The target is a bacterial S-adenosylmethionine decarboxylase.

Target sequence: MARDDYKRTEINGIKYYGKHLMLTAVACNENLLSIEKLSMFVKEMIPKIDMVSFGDLVIHRFGEGKEVGISAVQLIVTSAITIHTNDGARDMYLDVFSCKWYDENIIVDMVKEFFAPESMHVANVLRR

Starting minibinder: GIDEAIEEAAAFVRSIPIKYNGELGEVEVQLVQLKLNVDPKTPEFAKKFAELKAEFDRLRAAYLAAHN

Predicted starting complex, target first:
Amino acid sequence: MARDDYKRTEINGIKYYGKHLMLTAVACNENLLSIEKLSMFVKEMIPKIDMVSFGDLVIHRFGEGKEVGISAVQLIVTSAITIHTNDGARDMYLDVFSCKWYDENIIVDMVKEFFAPESMHVANVLRR
Amino acid sequence: GIDEAIEEAAAFVRSIPIKYNGELGEVEVQLVQLKLNVDPKTPEFAKKFAELKAEFDRLRAAYLAAHN
């Protein structure tokens, strides 16, 4: 049995464990300040990208001064979703790491719907 | 109801220094989780909502008393 048989993706002879989406949403609306809206966002995203949550969402307000915001972590069966926000700037930093394929355009559309950012930066990395 | 309790909790938690929001912030989160995960027509919802509301009110009163 080959060492990397558990890895689901192969491109040009290279096996990858999964995909890591890094999304920055700049100057979001006031929903970004809400524990409830962020909780709803994560809860609604998971089935839309064909994932399954594992355990409860961990979500807290914290930070001090210019760094005050909300942080959230949700395990999914195939890895994890994390969010960090800044209240003053209304910027969101969203990471989605999964060994199961997902359509990141679904996530981009949801961010626009929930948080109406002025701009976004989207990067993907295949994790070897 | 629960929507008003969440709004009140969120507003109060955001109005105080972050170093004091500990238990109050946790009750806000639990109210949100109750709303999102439990059928509002069940006795479980009614019981948990009453408990969380009472806990929030107690913690807020303790905060206000400690800060004169």

Nothing here has been assayed; every structure and every effect on binding is a model's prediction.

The E26P mutant is predicted to be inconsequential. Glu26, in the binder's second helix, only grazes target His60, and proline makes no lasting contact. The salt bridge from binder Glu28 to target Arg61 also disappears, at no evident net cost. The starting design remains the incumbent, the best design so far.

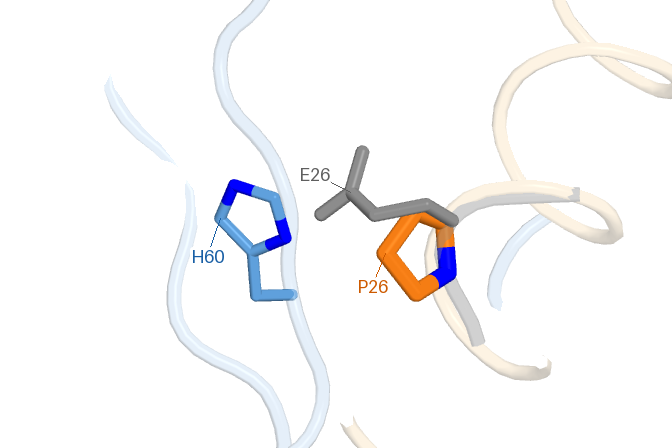
E26P beside target His60, with the old side chain in gray, the new one in orange and target residues in blue. Only one of the repeated predictions is pictured each time, with dashes for its possible hydrogen bonds; the text goes by what most predictions agree on, which may be fewer bonds.

Applied to the incumbent, R14I/L36I is predicted to disfavor binding. In the first helix, Ile14 removes a positive charge near target Arg61 but gives up arginine's contact with target Leu33. Ile36 keeps leucine's contacts with target Ser39, Met40 and Lys43. Elsewhere, binder Val29 leaves target Ile59 and binder Asn37 loses its hydrogen bond to Lys43, so the second helix may sit less well. Both edits are dropped.

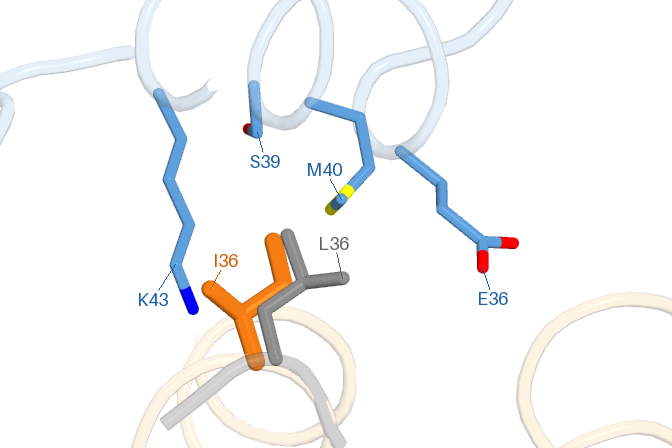
L36I with target Glu36, Ser39, Met40 and Lys43.

With A10S/I18S/G25D, the binder likely ranks above the incumbent. Ser10 hydrogen-bonds to target Arg61, which alanine hardly reached. Ser18 trades isoleucine's packing on target Arg61, Phe62 and Glu64 for hydrogen bonds to Glu64 and the Gly63 backbone. Asp25, where glycine had no steady partner, lies against target His60 and Arg61, hydrogen-bonding to the histidine and the arginine's backbone. This strand and loop seem to reward short polar side chains, though the credit cannot be divided. All three edits carry forward.

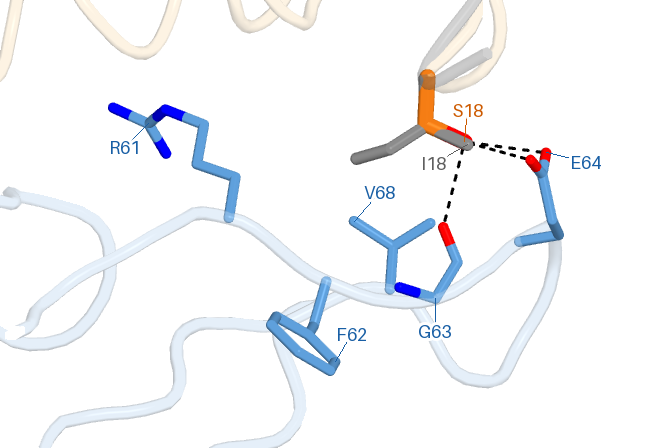
I18S with target Arg61, Phe62, Gly63, Glu64 and Val68.

Swap in D25N/E28R/L36F and the binder is expected to be far weaker, with no reliable placement on the target. The edits remove binder Asp25's charge, put a positive residue where Glu28 paired with target Arg61, and enlarge Leu36 against target Ser39 and Met40. Repulsion and crowding are both plausible, and the mutant is discarded.

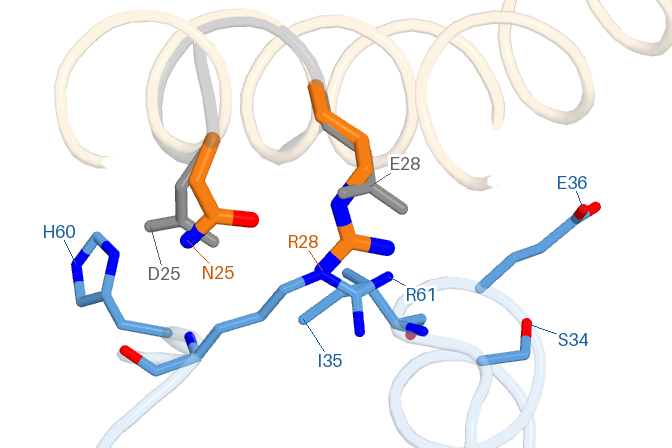
E28R and D25N, overlaid on the earlier design's pose, with target Ile35, His60 and Arg61.

Where S10L/R14K is made, predicted affinity slips. Leu10 rests on target Ser34 but cannot reproduce serine's hydrogen bond to Arg61. Lys14 finds a salt bridge with target Asp87, yet stays near Arg61's like charge and loses arginine's packing. Binder Val13 gains contact with Arg61, while Asn37 lets go of target Lys43. The new contacts apparently do not repay the lost ones, and the incumbent stays.

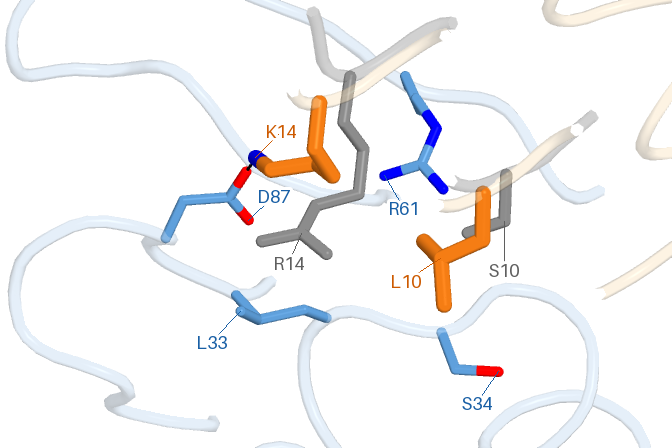
R14K and S10L with target Leu33, Ser34, Arg61 and Asp87.

The K35N mutant gives a predicted loss of affinity. Binder Lys35 forms a salt bridge with Glu36 on the target's helix, and asparagine offers only a neutral hydrogen bond to it. Because the edit stands alone, it suggests that lysine's charge, and perhaps its reach, matters here. Lysine is retained.

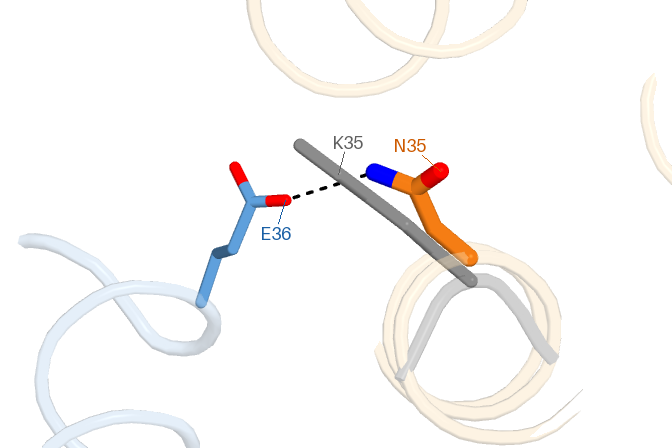
K35N with target Glu36.

For E26V/V29I/L36Q, the computed verdict is severely detrimental, and no credible complex emerges. Binder position 26 was peripheral, but Val29 sat on target Ile35 and Ile59, and Leu36 on Ser39 and Met40. Enlarging the valine or making the leucine polar could spoil that packing. None of the edits is kept.

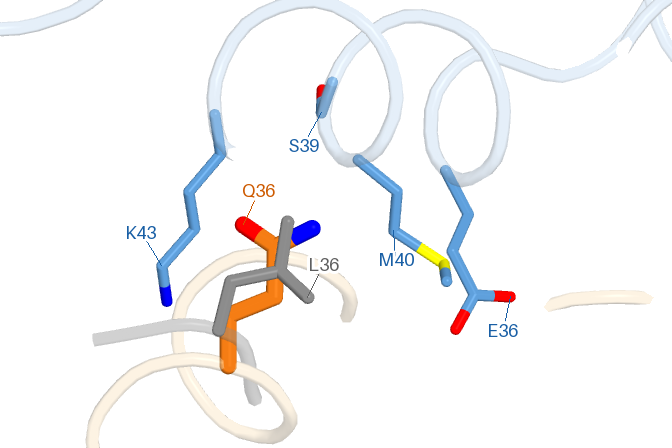
L36Q with target Glu36, Ser39, Met40 and Lys43.

Applied to the incumbent, E28D/V29I/L36F strongly disfavors modelled binding and leaves the docking uncertain. Asp28 keeps its charge but has less reach toward target Arg61 and Ile35, while Ile29 and Phe36 add bulk at existing hydrophobic contacts. Each edit preserves chemical class, so the mutant's rejection suggests that size and shape matter along this helix.

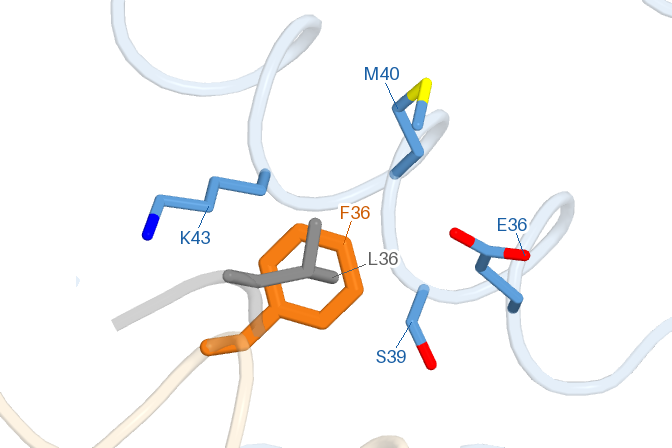
L36F with target Glu36, Ser39, Met40 and Lys43.

With E28Y/K35R, the binder likely ranks far below the incumbent, and its position on the target is unresolved. Tyrosine puts a neutral ring where binder Glu28 lay on target Ile35 and paired with Arg61. Arg35 could in principle still pair with target Glu36, which makes the tyrosine the likelier problem, though it is not tested alone. Both edits are set aside.

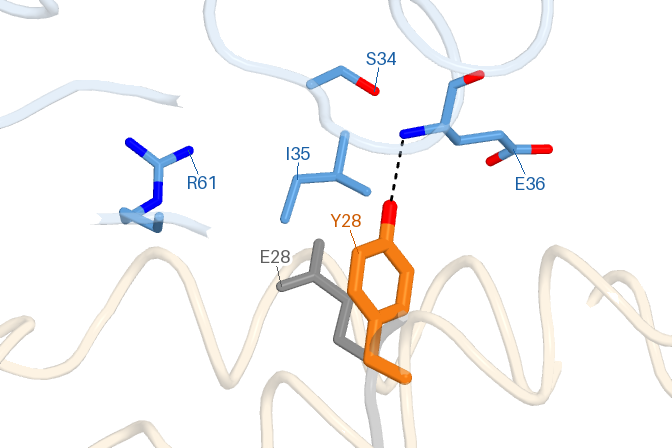
E28Y with target Ser34, Ile35, Glu36 and Arg61.

Swap in V29K and the model gives a much weaker binder. Lysine still touches target Ile59 but loses valine's contact with Ile35, and binder Gln33 no longer hydrogen-bonds to the backbone of target Leu57. A long, charged side chain appears to fit badly between these isoleucines. Valine stays, and this lone edit shows how sensitive its position is.

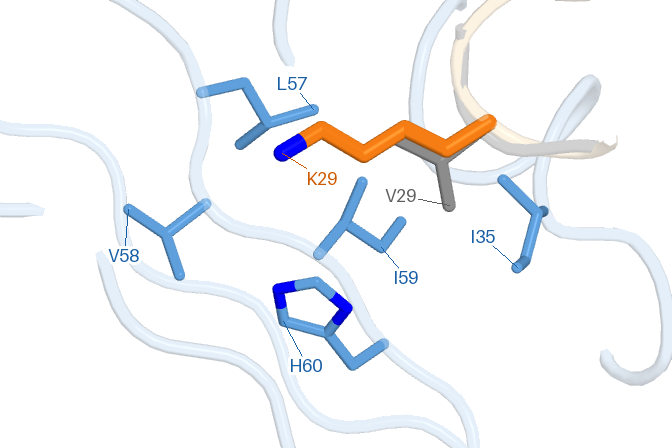
V29K with target Ile35, Leu57, Ile59 and His60.

Where V13I/E26K is made, computed affinity climbs. Binder Ile13 only brushes target Arg61, as valine did, and Lys26 has no steady partner where glutamate grazed His60. The contacts do not explain the gain. The mutant becomes the incumbent.

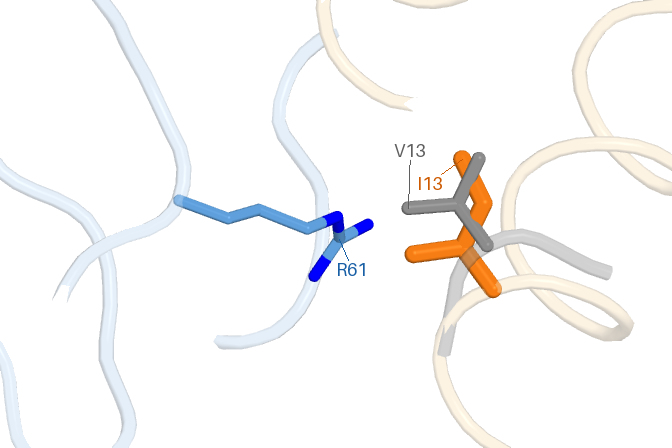
V13I with target Arg61.

The I13L/N21E/V32R mutant brings a large predicted loss, with no dependable binding geometry. Binder Ile13 and Asn21 had only glancing contact with target Arg61, whereas Val32 nestled against target Ile35 and Glu36. Arginine may be too large for that spot, even with a glutamate nearby, but the other edits could contribute. All are dropped.

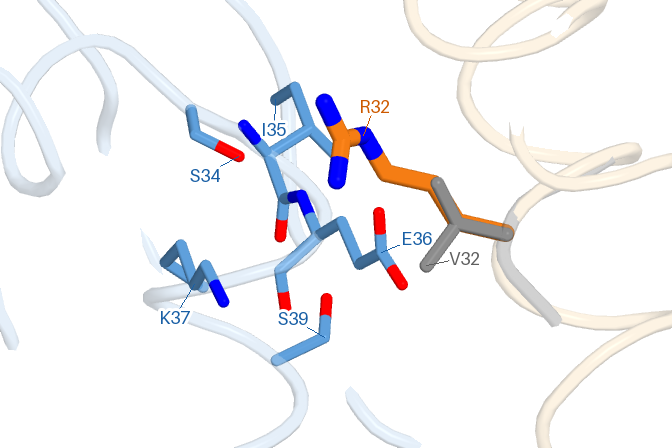
V32R, overlaid on the earlier design's pose, with target Ile35, Glu36 and Ser39.

The predicted verdict on K19D/D25T/E28Q is heavily detrimental, and the model cannot place the binder with confidence. Asp19 puts an acid where lysine skirted target Glu64. Thr25 and Gln28 remove the binder's acids facing target His60 and Arg61. Together the edits probably spoil the charge match across this region, and the incumbent holds.

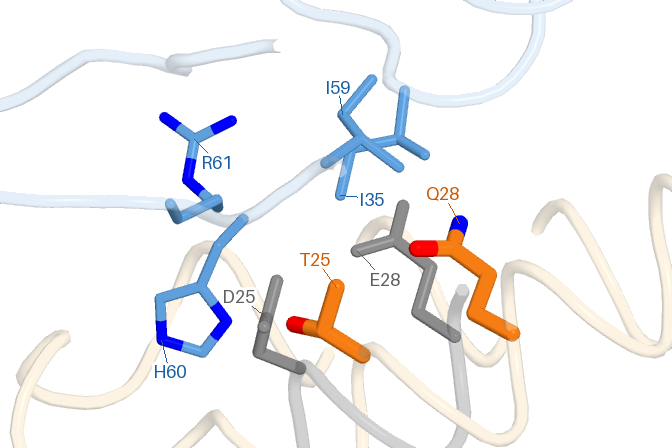
D25T and E28Q with target Ile35, Ile59, His60 and Arg61.

Applied to the incumbent, N21Y is predicted to favor binding. Binder Asn21 scarcely met target Arg61, whereas tyrosine lies against it and extends to Val68 in the target's loop. An aromatic ring suits both arginine's flat end and valine's nonpolar surface, so the gain plausibly comes from covering them together. Tyr21 joins the incumbent.

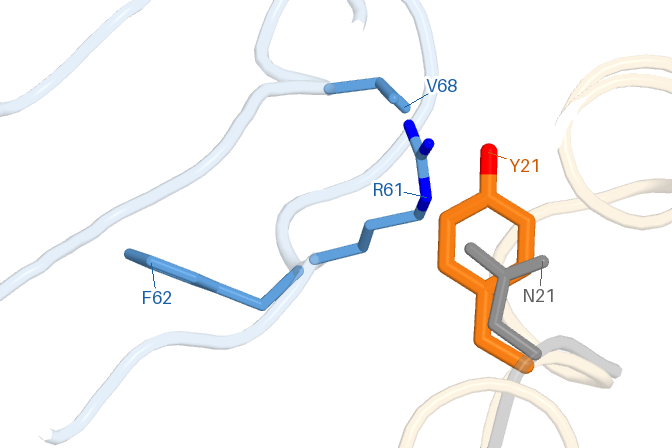
N21Y with target Arg61, Phe62 and Val68.

With S18Y/V29F/N37E, the binder likely ranks far beneath the incumbent. Tyr18 packs against target Phe62 and Gly63 but forfeits serine's hydrogen bond to the Gly63 backbone. Phe29 adds target Leu57 to valine's partners, and Glu37 loses asparagine's bond to target Lys43 despite its complementary charge. Binder Arg14 gains a salt bridge to target Asp87, but binder Tyr21, Asp25 and Leu36 lose packing on Val68, His60 and Ser39, respectively. The larger rings may push the helix out of position, and the mutant is rejected.

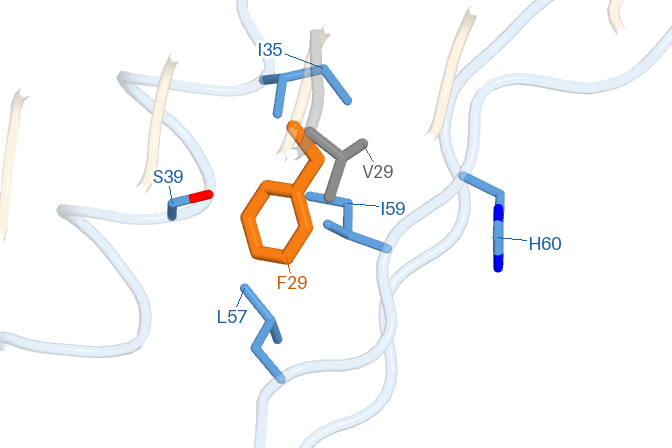
V29F with target Ile35, Leu57, Ile59 and His60.

Swap in S18A/V32G and the expected result is a far weaker binder. Ala18 lacks the hydroxyl that bonded to the target's Gly63 backbone. Gly32 gives up valine's packing on target Ile35 and Glu36, and may also loosen the helix. Binder Ile6 now meets Glu36 and Asp3 is no longer near that like charge, but binder Lys35 approaches the positive target Lys37. Neither edit carries forward.

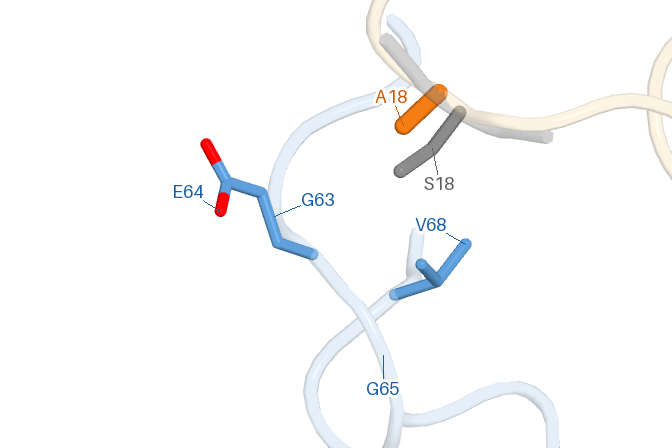
S18A with target Gly63, Glu64, Gly65 and Val68.

Where S10G/D25N is made, modelled affinity slips. Gly10 cannot make serine's hydrogen bond to target Arg61. Asn25 keeps its packing on Arg61 and the bond to its backbone, but loses target His60. Even aspartate's close neutral analogue thus reproduces only part of its role, although either edit could account for the decline. The incumbent is unchanged.

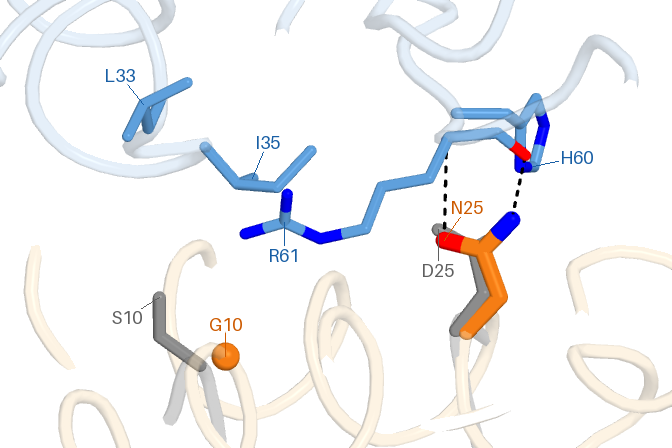
D25N and S10G with target Leu33, Ile35, His60 and Arg61.

The Y21R mutant yields a predicted loss. Arginine no longer packs on target Arg61 and only skims Val68. Binder Ser18 switches its hydrogen bond from the target's Gly63 backbone to Glu64, and binder Ile6 picks up target Glu36. Like asparagine, arginine fails to cover the surface that tyrosine does, and it may also be repelled by Arg61. Tyrosine is kept.

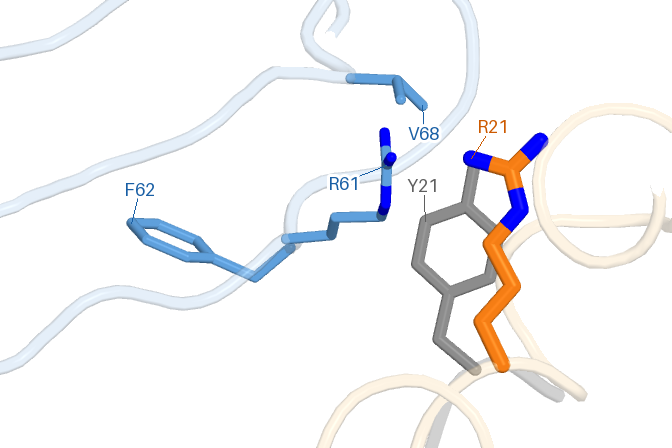
Y21R with target Arg61, Phe62 and Val68.

For E28I/K35T, the computed verdict is strongly detrimental. Ile28 loses the salt bridge to target Arg61 and, although hydrophobic, hardly touches Ile35. Thr35 loses both the salt bridge and the packing with target Glu36. Binder Tyr21 gains target Phe62, but Ser10 loses its bond to Arg61 and Leu36 leaves target Met40. Short, branched side chains appear to be poor substitutes for these long, charged ones, and the edits are dropped.

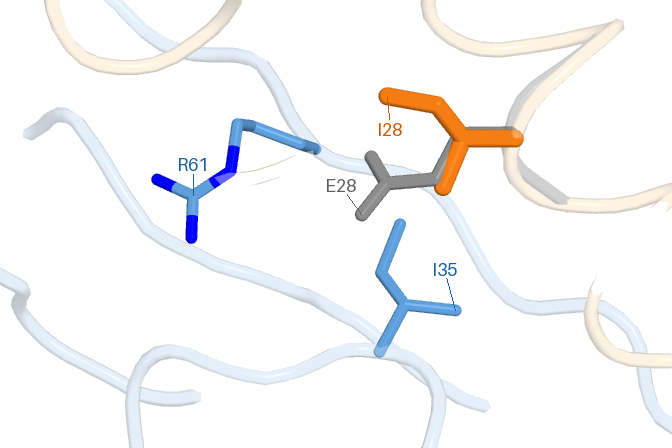
E28I with target Ile35 and Arg61.

The best design overall carries A10S/V13I/I18S/N21Y/G25D/E26K. It is predicted to bind far better than the start, with a confidently modelled interface.

Final sequence: GIDEAIEEASAFIRSIPSKYYGELDKVEVQLVQLKLNVDPKTPEFAKKFAELKAEFDRLRAAYLAAHN

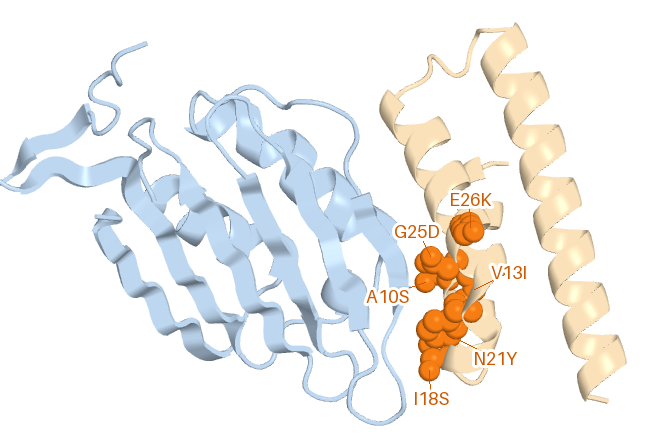
The final complex, with the target in pale blue, the binder in pale orange and side chains that differ from the start as orange spheres.

The predictions favor a binder that surrounds target Arg61 with complementary groups: a hydroxyl at position 10, an aromatic ring at 21 that also reaches Val68, an aspartate at 25 that also engages His60, and a glutamate at 28. Every mutant replacing Glu28 fares far worse, although each has other edits and the salt bridge itself is lost in E26P without evident penalty. Binder Ser18 supplies a small hydrogen-bond donor for the target's loop at Gly63.

Further along the binder's second helix, the predictions favor compact hydrophobic residues: Val29 against target Ile35 and Ile59, Val32 against Ile35 and Glu36, and Leu36 against Ser39 and Met40. Binder Lys35 should keep its salt bridge to Glu36, while Gln33 and Asn37 provide hydrogen bonds to the target's Leu57 backbone and Lys43. Edits with isolated support are tyrosine at 21 and the retention of Val29 and Lys35; the other preferences rest on combined edits or modelled contacts. The changes to avoid are a long, charged residue at 29, arginine at 21, loss of the charge at 35 and, less certainly, loss of the acids at 25 and 28 or resizing of the side chains at 29, 32 and 36.